# A nanobody against the sulfur carrier ThiS

A phenylalanine lies on a strand near the tail of ThiS, a sulfur carrier protein from Rheinheimera, with aliphatic side chains around it. This face is the target of a 120-residue nanobody. All structures and binding effects described here are computed, and none has been tested by experiment.

Target: MSEKIDIYLNGDRLQVAVGIDLQQLQQQFAADQQVAIALNTEIMPRRCWPERVLQARDQVLIFNLVAGG

Starting nanobody: EVQLVESGGGLVQPGGSLRLSCTTSTSILRFAITGWYRQAPGKQRELVASIDIFGNTNYADSMKGRFTISRDNARNTVFLEMNNLTTEDTAVYYCNARQNFVGKPAQDYWGQGTQVTVSS

In silico complex, binder last:
Amino acid sequence: MSEKIDIYLNGDRLQVAVGIDLQQLQQQFAADQQVAIALNTEIMPRRCWPERVLQARDQVLIFNLVAGG
Amino acid sequence: EVQLVESGGGLVQPGGSLRLSCTTSTSILRFAITGWYRQAPGKQRELVASIDIFGNTNYADSMKGRFTISRDNARNTVFLEMNNLTTEDTAVYYCNARQNFVGKPAQDYWGQGTQVTVSS
């Protein structure tokens, strides 16, 4: 039985595998998009994504960088 | 409910300066691309300046060097400093915040506008 944790992605509760990092999450939900990620109100530079392992109840925001208008 | 409130508009002589402010009741500005647009009578609304969540700025070519956008996240406020104003800068200036979360529709929030009039 694989271990899972609950996180929040853009306000929606999401169950993910224990050990998932921000880069893996981004690849699953926003591949091929120019995006920014905030984790627990802190903007996370792209270079940090592969090393930031998520924990239960982490609040993740993924959003597009292109200005609308 | 997200509300954006502009202030700082008014009447100024050519060559003058103004500082516009846009304040919100929420922390939306931390997680949105925010900016200033303007619309002169009979013209389409046009981008003046924008600032992304990292603080990177973008300016329309005609405003480059004269206008400066900045943000104070602690005060939930975005500013537009306008220098060397000409009569062609006369317009209603609007604050905008755009949230575009991946997997969700883009959401735009607009203020009511503040009038800037440049006249001798």

Numbering is sequential along each chain. Every mutation is in the nanobody, and each mutant is built on the running best and compared with it.

## The face around target F63

F31T/F54A, in CDR1 and CDR2, underperforms the starting design in silico. The binder's F31 lies against target A38, T41, L61 and F63, and its F54 against A36, I43 and L65. The mutant has no reliable pose. Removing both rings probably leaves too much greasy surface uncovered, though their shares cannot be separated.

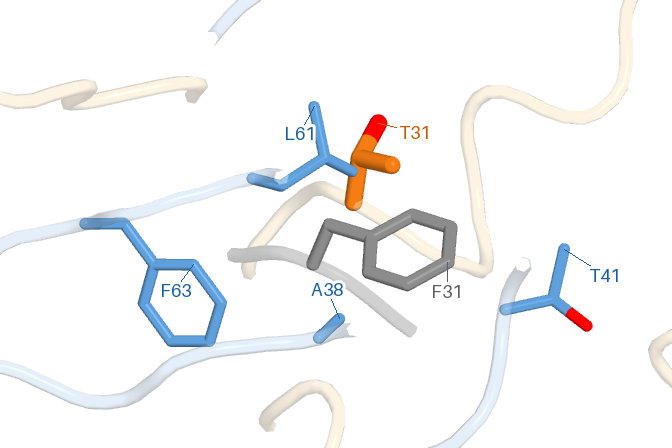
F31T beside target A38, T41, L61 and F63, with the old side chain gray, the new one orange and target residues blue. These views use one predicted model apiece and draw its polar contacts as dashes; only those that persist from model to model count as bonds in the text.

With V102K in CDR3, computed binding goes down. The valine touches target A30, I62 and F63, while its backbone hydrogen-bonds to N10 and I62. The lysine mutant cannot be placed with confidence, perhaps because a long, charged chain fits poorly in this nonpolar spot.

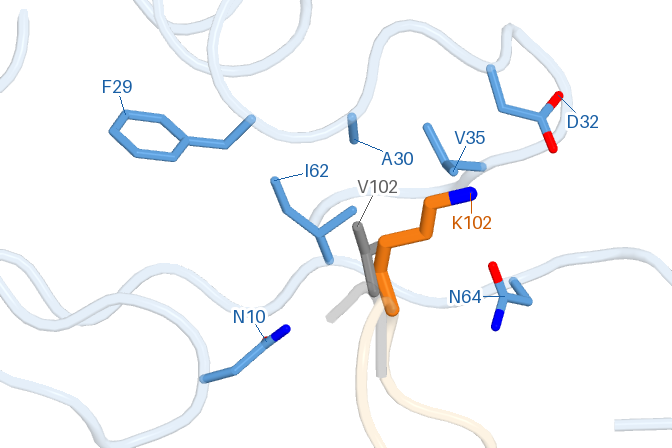
V102K among target N10, F29, A30 and I62.

## The backbone near target I43 and T41

I33S/F54Y, in CDR1 and CDR2, outperforms the starting design in silico. I33 only grazes target L65, whereas serine hydrogen-bonds to its backbone and touches A67. Y54 keeps the phenylalanine's contacts, adds target M44 and P45, and hydrogen-bonds to the backbone of I37 and M44. The binder's Y37 also reaches target G68 and G69. Both mutations are carried forward.

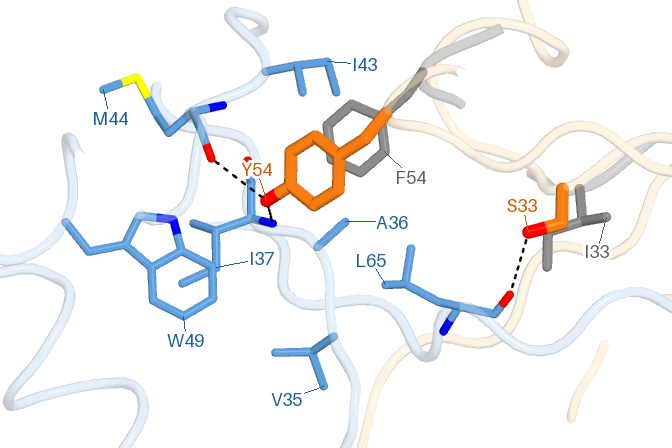
I33S/F54Y near target A36, I37, I43, M44 and L65.

The reversion Y54F sends computed binding down. Without the hydroxyl, the ring loses its hydrogen bonds and its contacts with target I43, M44 and P45, keeping only A36 and L65. The binder's S33 also loses its hold. This single mutation isolates the tyrosine's value: its hydroxyl appears to fasten the ring to the target backbone.

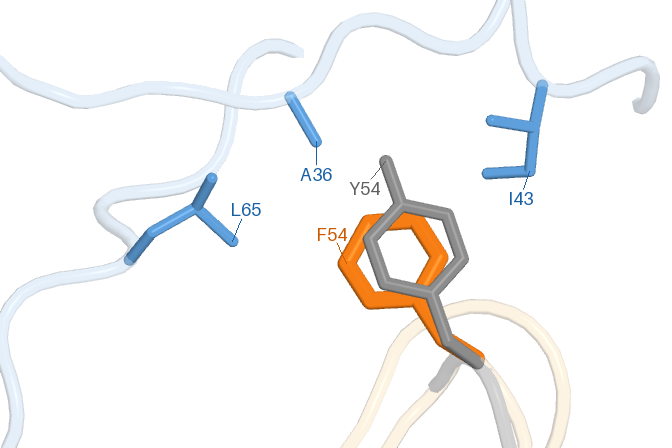
Y54F near target A36, I43 and L65, with the old binder laid onto the new pose.

For L29S in CDR1, computed binding goes up. Leucine has no steady partner, but serine hydrogen-bonds to the backbone of target T41. The loop's contacts shift: binder R30 gains target L61 and A32 gains F63, while F31 leaves I43 and F63, and S33 loses its hydrogen bond. Binder V102 also meets target N64. A small hydroxyl seems to suit this edge, and S29 joins the running best.

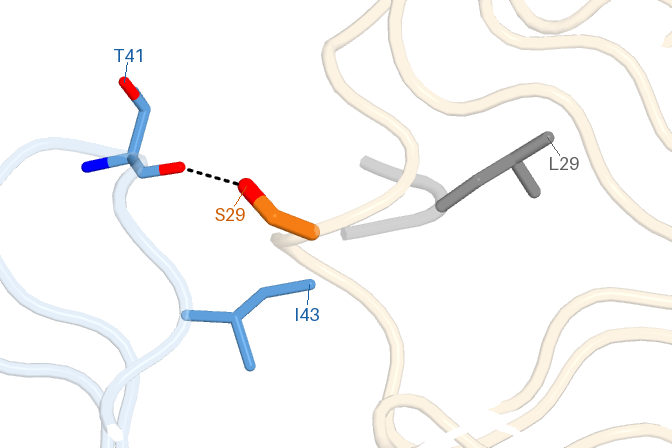
L29S near target T41 and I43, with the old binder laid onto the new pose.

## CDR1, CDR2 and the target sheet

R30L/A32K in CDR1 underperforms by a wide margin in silico. The original residues rest against target L61 and F63, respectively, and the mutant's pose is uncertain. Lysine may be too long and charged for the space beside F63, but the leucine could also be responsible.

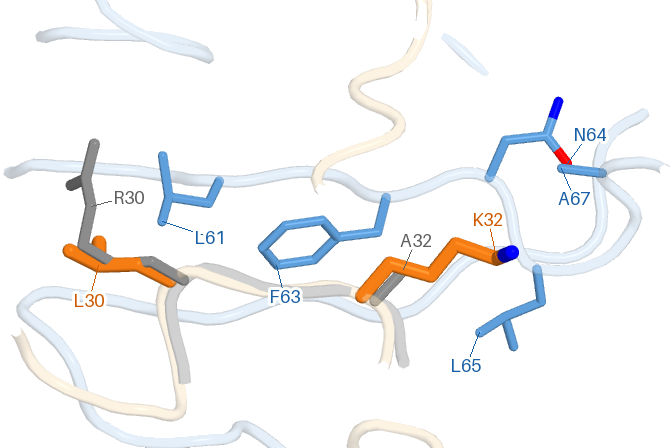
R30L/A32K near target L61, F63 and L65.

Computed binding goes down steeply with D52I/I53W in CDR2. D52 merely brushes target L65, while I53 sits against I43 and F63. No dependable pose emerges. Tryptophan may crowd that space, or losing the aspartate may unsettle the loop.

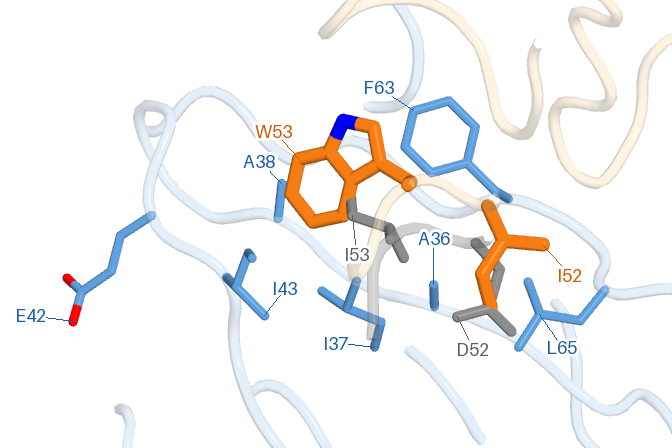
D52I/I53W near target A36, I43, F63 and L65.

S50P, also in CDR2, underperforms in silico. Neither residue touches the target steadily, yet binder V102 loses contact with target N64. Proline might distort the binder's backbone, but the contacts offer little explanation.

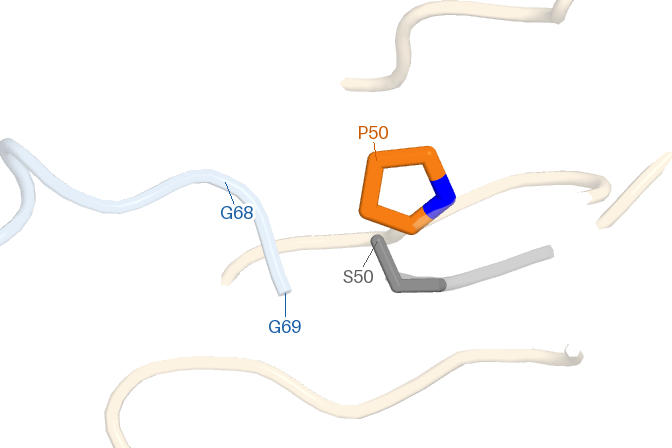
S50P near target G68 and G69.

## CDR3 beside target L61

D52L/F101I, in CDR2 and CDR3, takes computed binding far down. D52 hardly meets target L65, but F101 spans N10, L61 and F63, which a smaller, branched isoleucine may fail to cover. The pose is unresolved, and the loss of D52 may matter too.

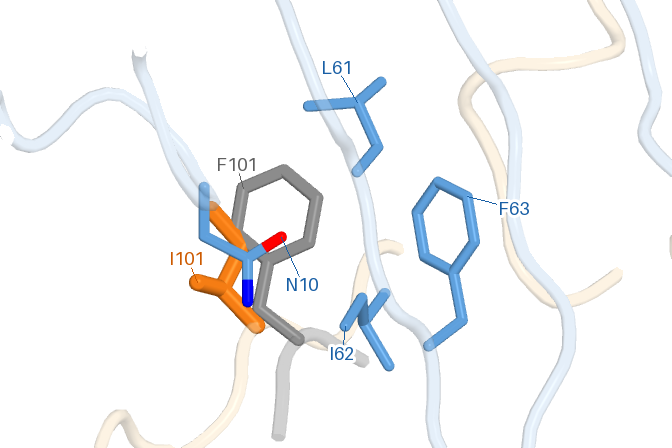
F101I near target N10, L61 and F63, with the variant laid onto the earlier design's pose.

N100S/F101D in CDR3 underperforms badly in silico. Serine preserves the backbone pairing with target N64 and adds further contact there. Aspartate still touches target N10 and F63 but loses L61. Elsewhere, binder S29 loses its hydrogen bond, and binder K104 its salt bridge to target D12. A charge replacing a ring on a nonpolar patch is the likelier cause, though it is not tested alone.

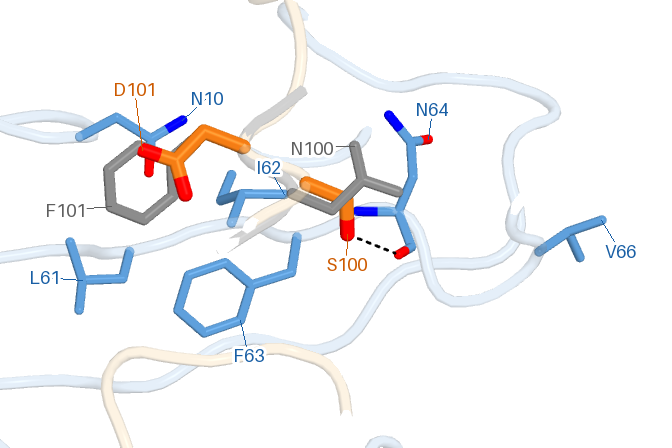
N100S/F101D near target N10, L61, F63 and N64.

## The T41 loop and the adjoining sheet

With S29D/R98I, in CDR1 and CDR3, computed binding goes down sharply. Position 29 trades its hydrogen bond to target T41 for contact with I43, and neither residue at 98 has a steady target partner. Binder R30 loses target L61, and Y54 loses M44. Aspartate normally cannot donate a hydrogen bond as serine does, which may explain part of the drop.

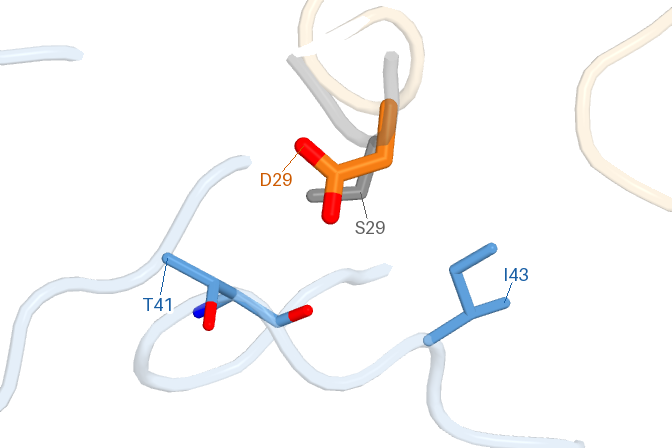
S29D beside target T41 and I43.

S29T/R98I underperforms the running best in silico, though less severely. Threonine touches target T41 and I43 without making serine's hydrogen bond, and binder Y54 again loses M44. Since both mutants carry R98I, threonine appears better tolerated than aspartate. The cost of R98I itself is unknown.

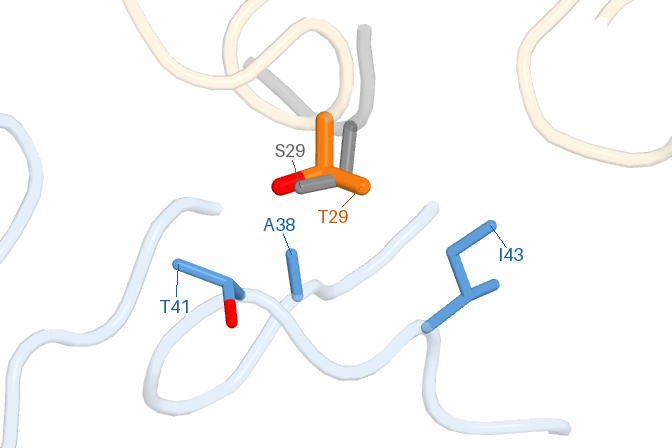
S29T beside target A38, T41 and I43.

Computed binding goes a long way down for N58S/F101I, in CDR2 and CDR3. N58 has no stable target contact, while F101 covers N10, L61 and F63, and the mutant lacks a trustworthy pose. F101I has now fared poorly with different companions, which points toward the missing ring without proving it.

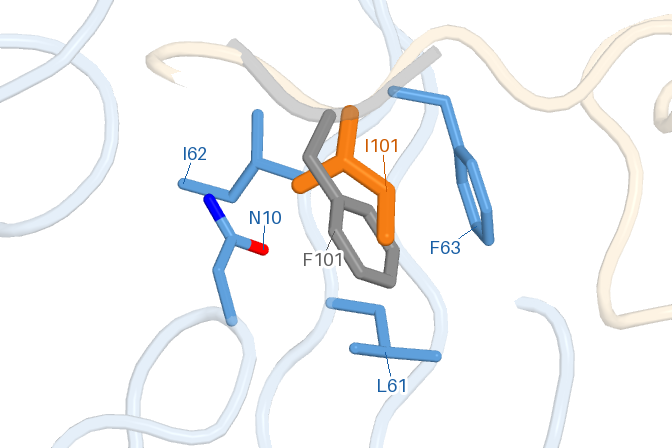
F101I near target N10, L61, I62 and F63.

R30H/A32T in CDR1 outperforms the running best in silico. Histidine keeps arginine's contact with target L61, and threonine extends alanine's reach from F63 to L65. Binder S29 also settles against target T41. Modest added bulk at 32 may fill the space better, although either mutation could supply the gain. Both are kept.

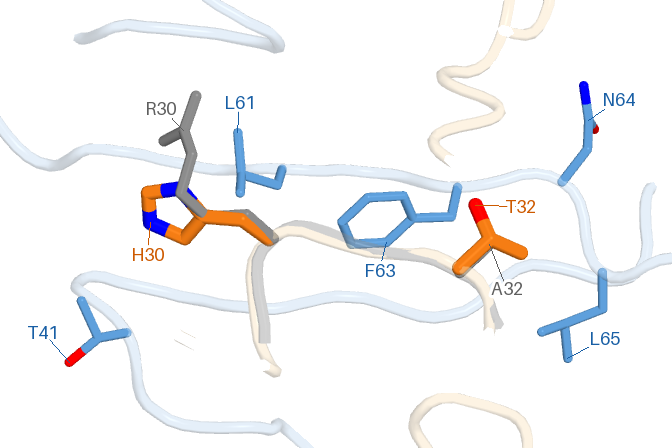
R30H/A32T near target T41, L61, F63 and L65.

## From target F29 across to I43

G103I in CDR3 underperforms heavily in silico. Glycine skims target N64, and isoleucine only skims F29. Farther away, binder Y54 loses target M44 and P45, and S29 rests less closely on T41. Glycine may permit a loop shape that isoleucine resists, so that the substitution shifts the whole binder.

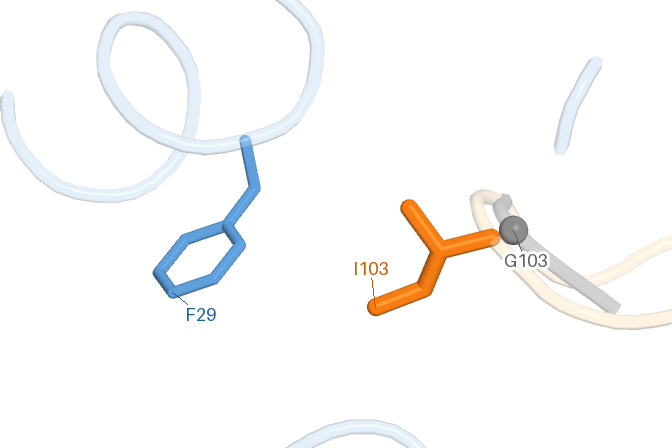
G103I beside target F29.

S29F/I53L, in CDR1 and CDR2, drives computed binding far down. Phenylalanine touches target I43 but gives up serine's hydrogen bond to T41, while leucine keeps isoleucine's partners, I43 and F63. Binder T32 loses F63, and Y54 loses its hydrogen bonds. The new ring may push the loops out of position, though the leucine's shape could contribute.

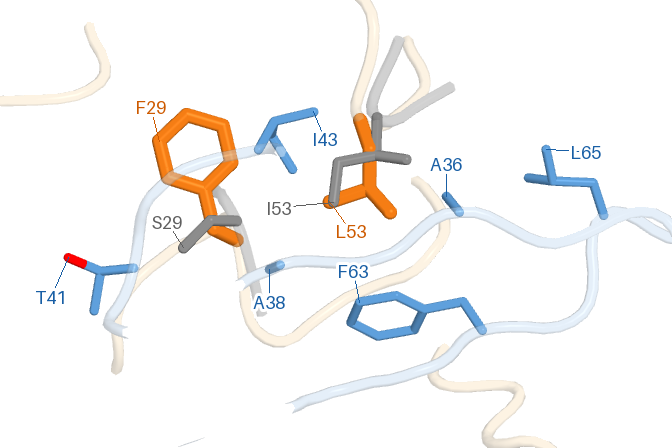
S29F/I53L near target T41, I43 and F63.

Computed binding goes down with T32G/Y54R, in CDR1 and CDR2. Glycine retains only faint contact with target F63 and L65. Arginine keeps A36 and L65 but loses the tyrosine's hydrogen bonds and its contacts with I43, M44 and P45. Binder S29 loses its hydrogen bond too. Both mutations thin the interface, so either could account for the result.

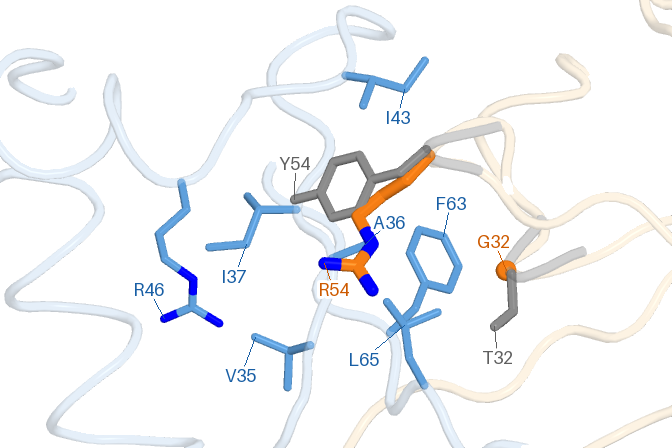
T32G/Y54R near target A36, I37, I43, F63 and L65.

## What ThiS wants from a binder

The overall best carries L29S/R30H/A32T/I33S/F54Y. It far outperforms the starting design in silico, and its predicted interface is moderately confident.

Final nanobody: EVQLVESGGGLVQPGGSLRLSCTTSTSISHFTSTGWYRQAPGKQRELVASIDIYGNTNYADSMKGRFTISRDNARNTVFLEMNNLTTEDTAVYYCNARQNFVGKPAQDYWGQGTQVTVSS

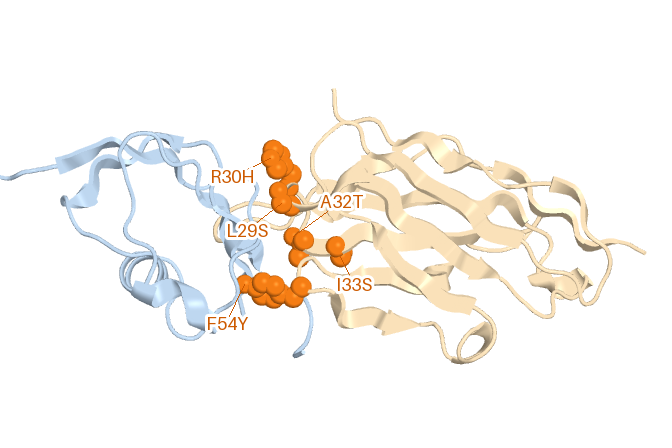
The final complex, with the target pale blue, the binder pale orange and side chains that differ from the start as orange spheres.

The predictions favor nonpolar cover over target F63, L61, I43 and L65, secured by hydrogen bonds to the nearby backbone. Single mutations give the clearest preferences: tyrosine at binder position 54 to reach the backbone of target I37 and M44, serine at 29 for that of T41, valine over lysine at 102, and glycine over isoleucine at 103.

Paired mutations suggest an aromatic ring at binder position 101, isoleucine at 53, and histidine at 30 with threonine at 32. The binder's N100 and V102 pair with the backbone of target N64 and I62, and its K104 forms a salt bridge with target D12.

The predictions disfavor proline at binder position 50 and, less certainly, new charges against the nonpolar center, bulky residues at 29 and 53, and nonpolar replacements for D52.